A methionine on one of the target's helices lies in the middle of this site, with strands and loops to one side and a helix bearing aromatic and charged side chains to the other. The target is a DUF3768 domain-containing protein from Agrobacterium vitis, possibly just one domain of it.

Target sequence: METVPLPHGEAINFVNDCKRKSAKILGMELVYRRGGDLVLDNKNIVDFTMINYETRDWSSDADFLLRYLRDEGDHDALFVIVYE

Starting design, a 93-residue minibinder: MSRVERELREAFRVAEKSPERALEYFRENGLTLEDLLEFAKKYGFNADRMLERARRLVEGVEDPEEREAEILLYIINFMLKVAKYYGFEEFLQ

The predicted pose of the binder on its target:
């Protein structure tokens, strides 16, 4: 499942909700408005299926996104969160 | 540790400051995409999935050298994000 494109603060809220509900996050994509269209930033896709950690914890994936959003999340971008 | 692995670790240290200089480091030391993928696999990354994702990013790029550079940068930057935001830094040591 995917969210609608969310502003930065709403993306943080959604990730925190997923963490509380034990919902699995698969990744996050950044999109920008360009002339009325939404354009994907291919260089900033987070895809947790690219990691094979045997002890991987979906709570740790949520924490990854929260730190990423805090440190590198462009407030002018919208965020699409992919989850199950 | 092999010479290739030592050179890849140094390339990642260079990439933390400048991804473009990391590409120069790859060229200067004969490091290849296959070297990077085997290194990534050793340290718990899904190399096949990363390559698949990177190849989709460069589908519109006509120049083969530019395509390879963009693939290398994508993989390097993702692995650095994992080190930074997951705290998994084993491959940087």
């Amino acid at each position: 499942m995917e969210t609608v494109p969310l502003p930065h603060g709403e993306a943080i809220n959604f990730v925190n909700d997923c963490k509380r509900k034990s919902a699995k996050i698969l990744g996050m994509e950044l999109v920008y408005r360009r002339g009325g269209d939404l354009v994907l930033d291919n260089k900033n896709i987070v895809d947790f299926t690219m990691i094979n950690y045997e002890t991987r914890d979906w709570s740790s994936d949520a924490d990854f996104l929260l730190r990423y959003l805090r440190d590198e999340g462009d407030h002018d971008a919208l965020f699409v969160i992919v989850y199950e | 540790m092999s010479r290739v692995e030592r050179e890849l670790r140094e390339a990642f240290r260079v990439a933390e400051k400048s991804p473009e200089r990391a590409l120069e480091y790859f060229r200067e030391n004969g490091l290849t995409l296959e070297d990077l993928l085997e290194f990534a696999k050793k340290y718990g990354f899904n190399a096949d999935r990363m390559l698949e994702r990177a190849r989709r990013l460069v589908e519109g790029v006509e120049d083969p050298e530019e395509r390879e550079a963009e693939i290398l940068l994508y993989i390097i930057n993702f692995m650095l994000k994992v080190a930074k935001y997951y705290g998994f830094e084993e491959f940087l040591q």

All structures and binding effects described here come from prediction, and none has been measured. That methionine is the target's M50, and the binder happens to have an M50 too. Every trial changes the binder and is compared with the parent, meaning the best design so far.

Q: What does E70I do to the starting design?

A: Computed binding stays about level. The binder's E70, in helix 5, forms a salt bridge with the target's K43, while isoleucine finds no lasting partner. The bridge appears dispensable, perhaps because water competes for the charges. The starting design remains the parent.

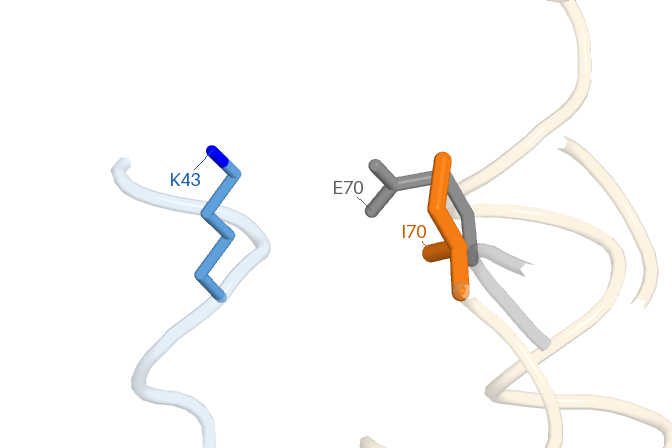
E70I near the target's K43, with the old side chain in gray, the new one in orange and target residues in blue. Dashes in these pictures mark polar contacts in a single prediction; the discussion ignores those that don't recur across predictions.

Q: How does Y74W/F78V fare?

A: It is expected to hurt badly and is dropped. In the parent, both helix 5 rings rest on the target's M50, and F78 also reaches the target's I51. The variant cannot be placed reliably. Enlarging one side chain while shrinking its neighbor may spoil the fit around the methionine.

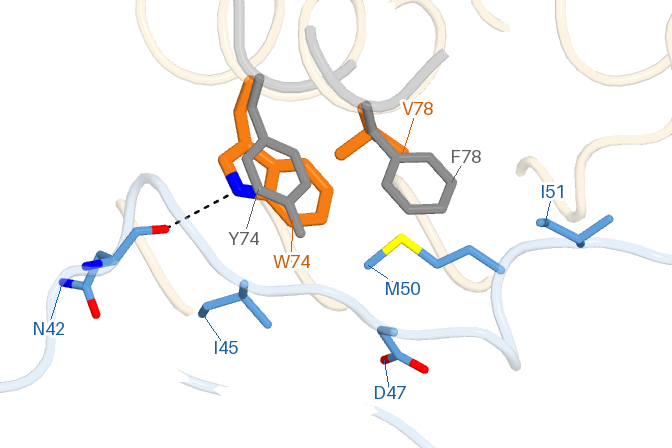
Y74W/F78V beside the target's N42, I45, D47, M50 and I51.

Q: What follows from Y43V/F45W/M50W/V82M?

A: Computed binding falls steeply, so the parent stays. The binder's Y43 and F45 only graze the target, while its M50 meets the target's M50 and its V82 meets the target's I51. No dependable complex emerges. Three larger side chains could crowd the interface or the binder's own fold.

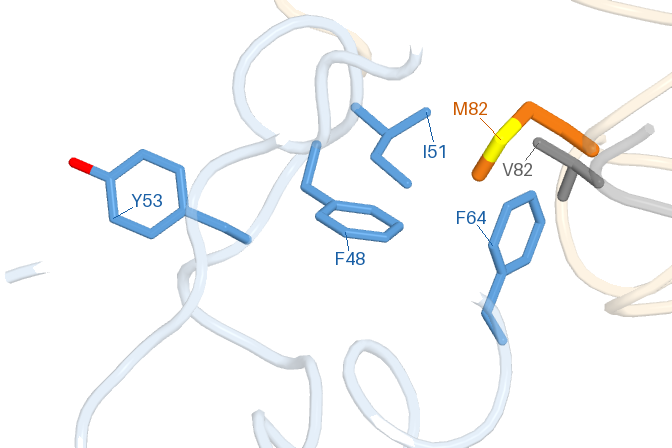
V82M with the target's F48, I51, Y53 and F64.

Q: And E70L/Y74N/Y85R/Y86F?

A: This set is expected to hurt greatly and is discarded. At the end of helix 5, the binder's Y85 lies against the target's F64, R67, Y68, D71 and E72, and its Y86 hydrogen-bonds to the target's D61. Both are altered, along with the residues facing the target's K43 and M50. With no trustworthy binding mode, the loss cannot be traced to one change.

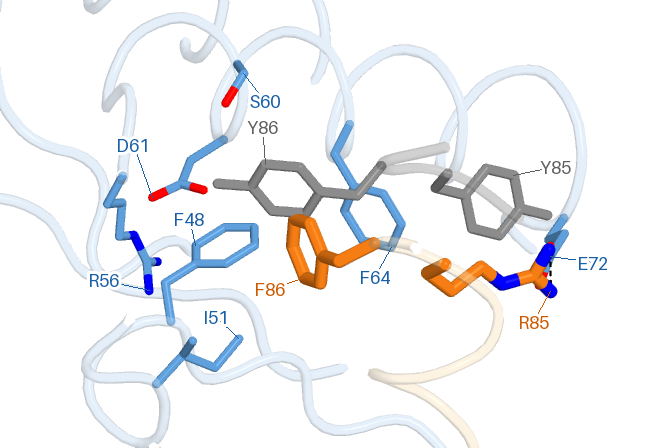
Y86F and Y85R among the target's F48, I51, D61, F64 and E72.

Q: What happens with R53K/Y85R?

A: Computed binding drops sharply, and the parent is kept. The binder's R53, in helix 4, pairs with the target's D47 and leans on the target's M50. The variant's position on the target is uncertain. Lysine keeps the charge but lacks arginine's flat, branched tip, and arginine at 85 may be a poor substitute for a ring despite the acids nearby.

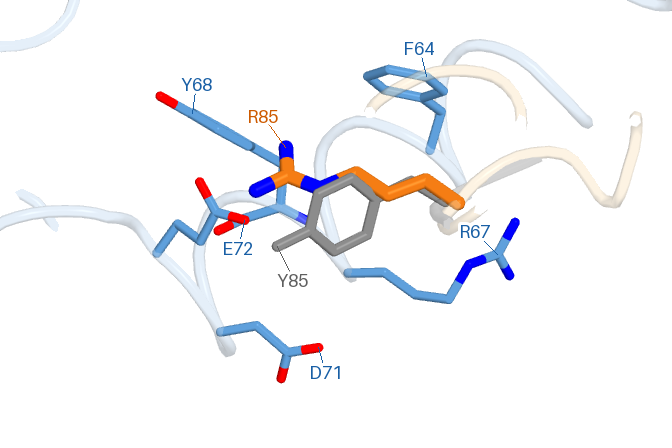
Y85R, laid onto the earlier design's pose, with the target's F64, R67, Y68, D71 and E72.

Q: Where does M50T/L57A/E70Q/K84Y lead?

A: Computed binding goes down, and the set is left behind. The binder's T50 and A57 still touch the target's M50 and N42, respectively, but have less surface to offer. Its Q70 only brushes the target's K43, and its Y84 trades a salt bridge with the target's E72 for a hydrogen bond to D71. Thinner packing and lost charge pairs may both contribute.

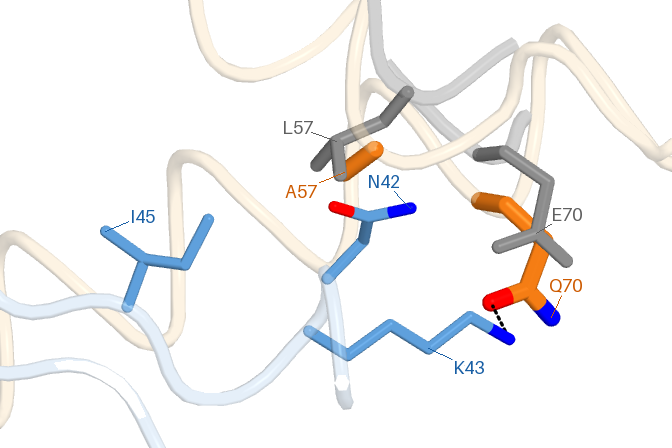
L57A and E70Q near the target's N42, K43 and I45.

Q: What comes of F12L/Y74L?

A: The pair is expected to help and becomes the parent. Binder position 12, in helix 1, has no stable target contact before or after. Leucine at 74 lies against the target's N42, where tyrosine lay against its M50. The binder's F78 shifts from the target's I51 to I45, its R53 adds a salt bridge to the target's E29, and its K81 hydrogen-bonds to the target's N44. The smaller side chain may let the helices settle closer, though F12L could act through the fold.

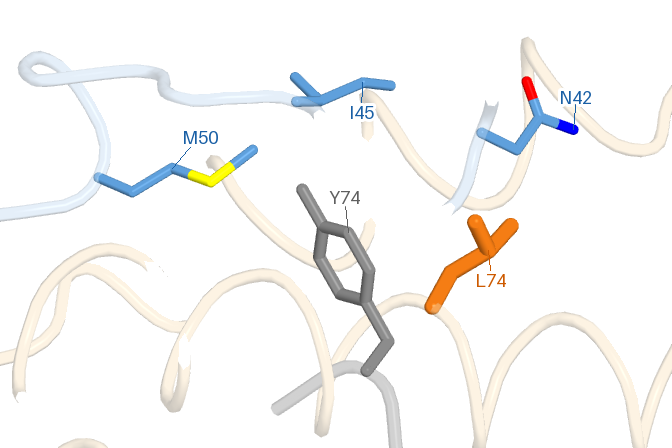
Y74L with the target's N42, I45 and M50.

Q: How does the new parent respond to L57F/V82I?

A: Computed binding declines, so neither change is kept. Phenylalanine at 57, in helix 4, extends from the target's N42 to its L40 and I45. Isoleucine at 82 adds the target's F64 to the existing contact with I51. The broader contacts do not explain the decline.

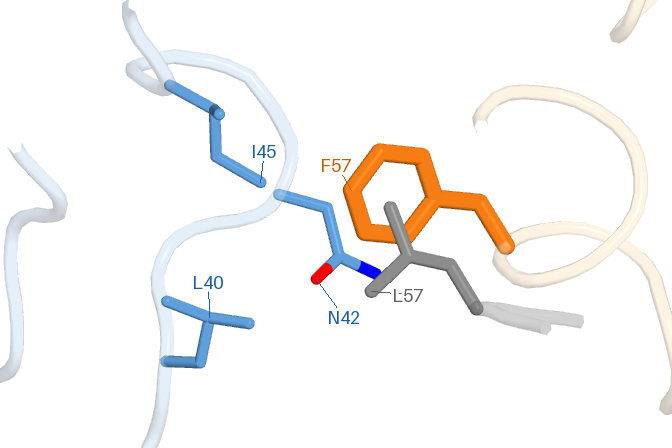
L57F beside the target's L40, N42 and I45.

Q: What is the effect of Y86A?

A: Computed binding goes up, and this design takes over as parent. The binder's Y86 sat among the target's F48, I51, R56 and F64 and hydrogen-bonded to its D61. Alanine keeps only the contacts with F48 and F64. Meanwhile the binder's K84 gains a hydrogen bond to the target's R67 involving the backbone, its F88 reaches the target's I51, and its Y85 leaves the target's F64. The tyrosine may have been too bulky for this end of the helix to seat comfortably.

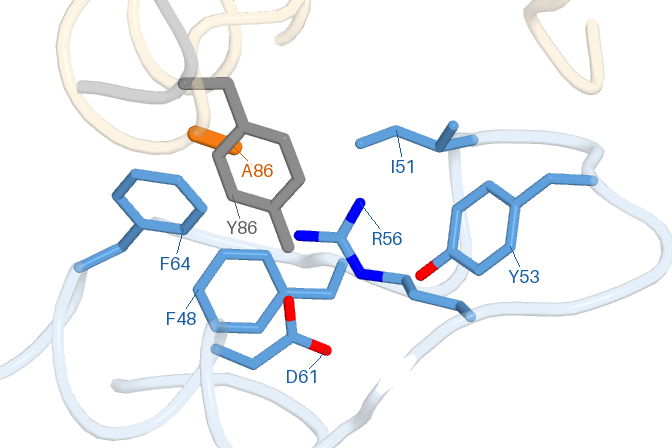
Y86A among the target's F48, I51, Y53, R56, D61 and F64.

Q: What about F45D/L74A/F78T/Y85N?

A: These changes are expected to hurt severely and are not retained. The binder's F45 lies in a loop and forms a backbone hydrogen bond with the target's N52, while the other three residues line helix 5. No reliable complex is predicted. Replacing three rings and a leucine with small, mostly polar groups probably strips away too much nonpolar surface.

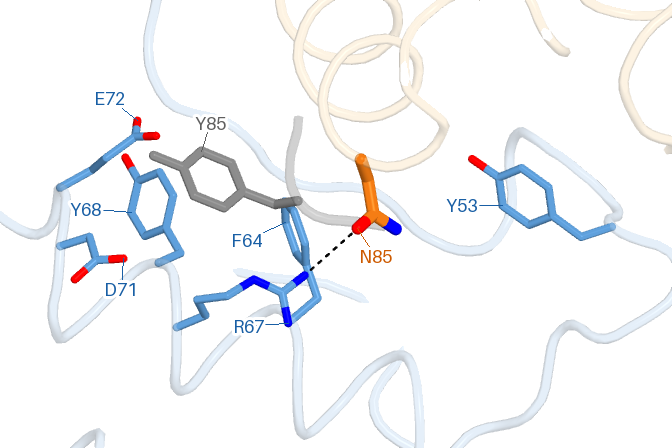
Y85N with the target's F64, R67, Y68, D71 and E72.

Q: How does F78Y/Y85R/A86D/F88E turn out?

A: Computed binding plunges, leaving the parent in place. The binder's F78 packs against the target's I45 and M50, its A86 against the target's F48 and F64, and its F88 against the target's I51. The variant has no convincing placement. Putting a hydroxyl and charges against these oily surfaces is plausibly costly, and the ring at 85 is gone as well.

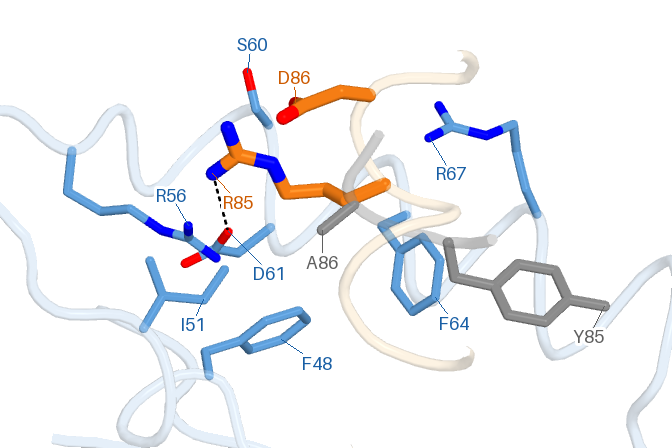
Y85R and A86D near the target's F48, I51, D61, F64 and R67.

Q: What does R53K/L57N/V82T/Y85H bring?

A: Computed binding goes down a long way, and the set is rejected. The binder's K53 keeps the salt bridge to the target's E29 but loses the one to D47. Its N57 scarcely meets the target, and its T82 sets a polar side chain against the target's I51. Its H85 leaves the target's R67, Y68 and E72 for F48, S60, D61 and F64, while its K84 loses the bridge to the target's E72. Both binder helices seem to lose their grip.

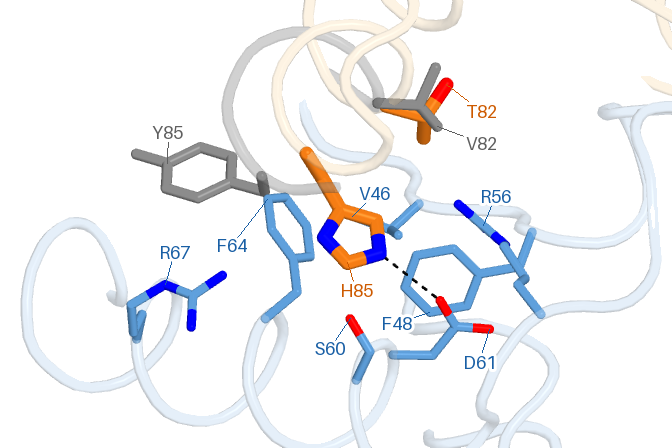
Y85H and V82T with the target's F48, S60, D61, F64 and R67.

Q: What is the result of N46T/L57W?

A: The pair is expected to hurt considerably, so the parent stands. Threonine at binder position 46 preserves the backbone hydrogen bond with the target's M50. Tryptophan at 57 spreads over the target's E29, L40, N42 and I45, but the binder's R53 and F78 lose touch with that I45, and its F45 loses the bond to the target's N52. A large ring may displace useful neighbors, although N46T could share the responsibility.

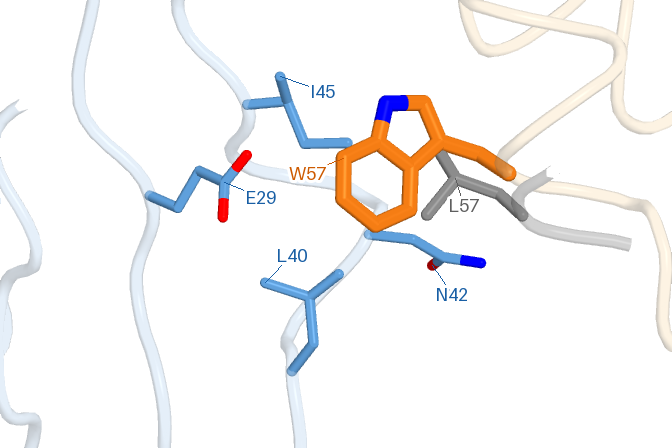
L57W against the target's E29, L40, N42 and I45.

Q: What does Y85F do?

A: Computed binding is essentially unchanged, and the parent carries on. Phenylalanine gives up the hydrogen bond to the target's E72 and the contact with its R67, yet still lies against its Y68 and E72 and picks up F64. The ring seems to matter more than the hydroxyl.

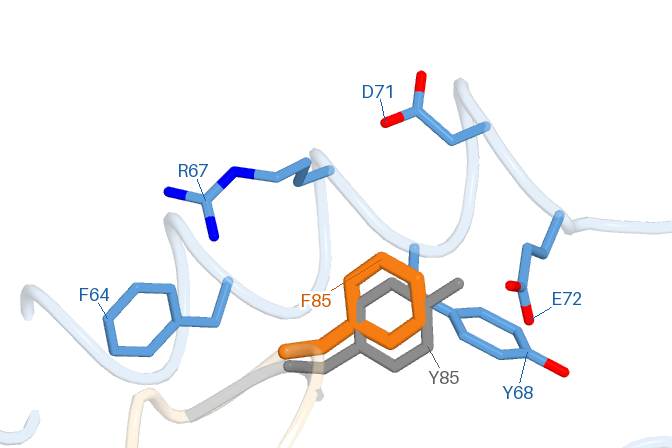
Y85F with the target's F64, R67, Y68, D71 and E72.

Q: How about F45Y/L74F/F78Q/K81Y?

A: A large fall in computed binding rules this set out. The binder's K81 had hydrogen-bonded to the target's N44 and paired with its E72, and tyrosine cannot supply that charge. Position 78 also turns polar, and 74 regains a ring. Any of these might matter, since the variant's binding mode is unresolved.

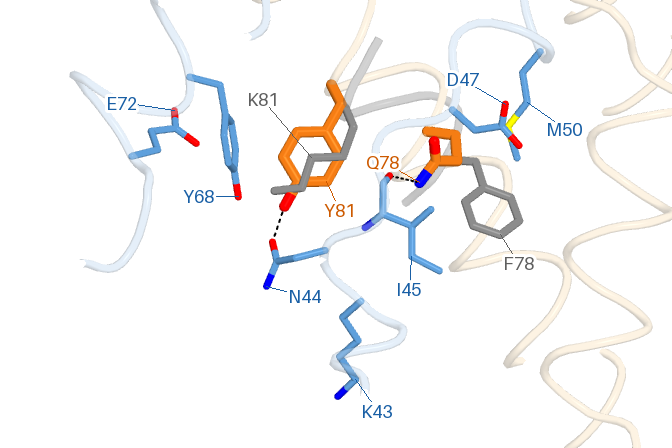
K81Y and F78Q near the target's N44, I45, M50, Y68 and E72.

Q: Where does F45H/R53H/L57Y/F78H leave the design?

A: It is expected to hurt heavily and goes no further. No credible arrangement with the target is found. Histidine is short and mostly uncharged, so it probably cannot replace the binder's R53 between the target's E29 and D47. It is also more polar than the phenylalanines it replaces, and position 57 again receives a ring.

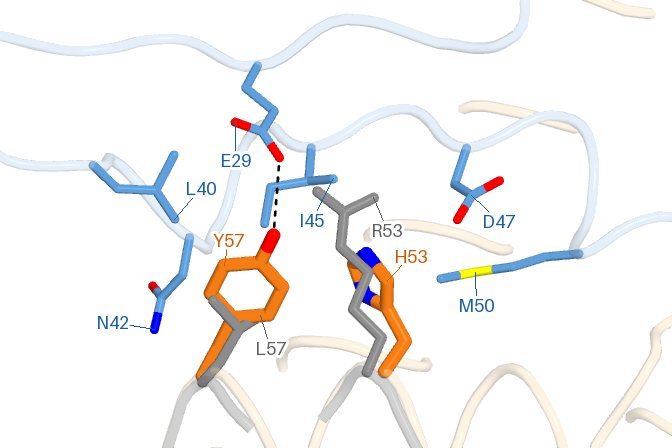
R53H and L57Y with the target's E29, L40, N42, I45, D47 and M50.

Q: What happens with E7K/L72I/L74V/Y85F?

A: Computed binding rises, making this the new parent. Binder positions 7 and 72 have no persistent target contact, and valine at 74 only skims the target's N42. The binder's F85 now lies against the target's F64, R67, Y68, D71 and E72. Its L57 gains a backbone hydrogen bond with the target's N42 and contact with I45, which the binder's F78 gives up. Y85F alone was neutral, so the gain presumably needs at least one other change, perhaps the further trimming at 74.

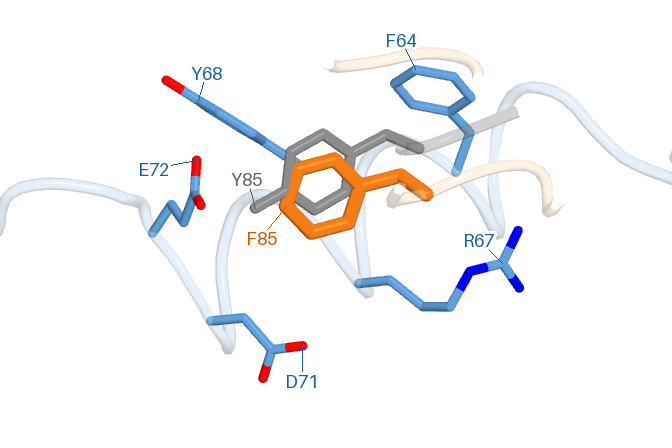
Y85F beside the target's F64, R67, Y68, D71 and E72.

Q: What does F45P do?

A: It is expected to hurt and is not adopted. Proline still touches the target's I51, but the backbone hydrogen bond to the target's N52 disappears. The binder shifts, and its G44 and N46 lose their backbone bonds to the target's N52 and M50. Proline lacks an amide hydrogen and restricts the backbone, which likely disrupts this loop's pairing. New contacts from the binder's N77 evidently do not compensate.

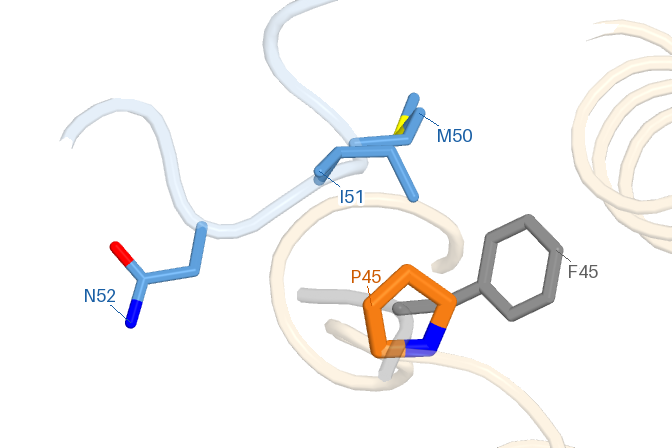
F45P next to the target's M50, I51 and N52.

The best design overall carries E7K/F12L/L72I/Y74V/Y85F/Y86A. Its computed binding is far above that of the starting design, and its interface is predicted with confidence.

Final sequence: MSRVERKLREALRVAEKSPERALEYFRENGLTLEDLLEFAKKYGFNADRMLERARRLVEGVEDPEEREAEIILVIINFMLKVAKFAGFEEFLQ

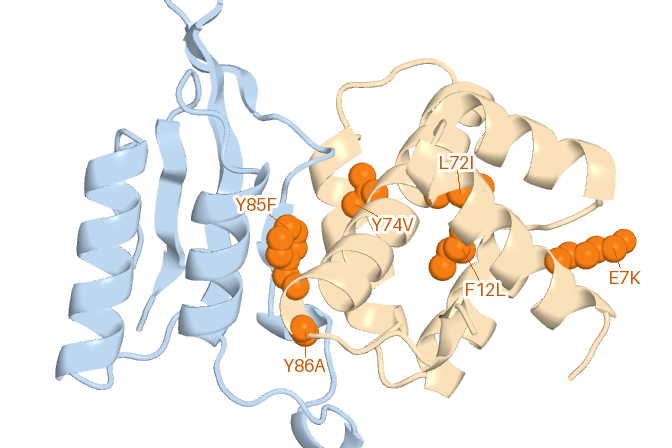
The whole final complex, with the target in pale blue, the binder in pale orange and side chains that differ from the start as orange spheres.

The predictions favor a binder that surrounds the target's M50 and I51 with nonpolar side chains, here M50, F78 and V82, while its loop at 44 to 46 pairs with the backbone around the target's M50 and N52. Positive residues border this core: the binder's R49 and R53 meet the target's D47, with R53 also reaching E29, its K81 meets the target's N44, and its K84 meets the target's E72. A phenyl ring at binder position 85, with or without a hydroxyl, suits the target's helix from F64 to E72.

Elsewhere, they favor modest size: leucine at binder position 57, leucine or valine at 74, and alanine at 86. The salt bridge from position 70 appears optional. Avoid proline at 45. Large rings at 57, polar residues at 78 or 85, and replacements for R53 also look unfavorable, though these were seen only alongside other changes.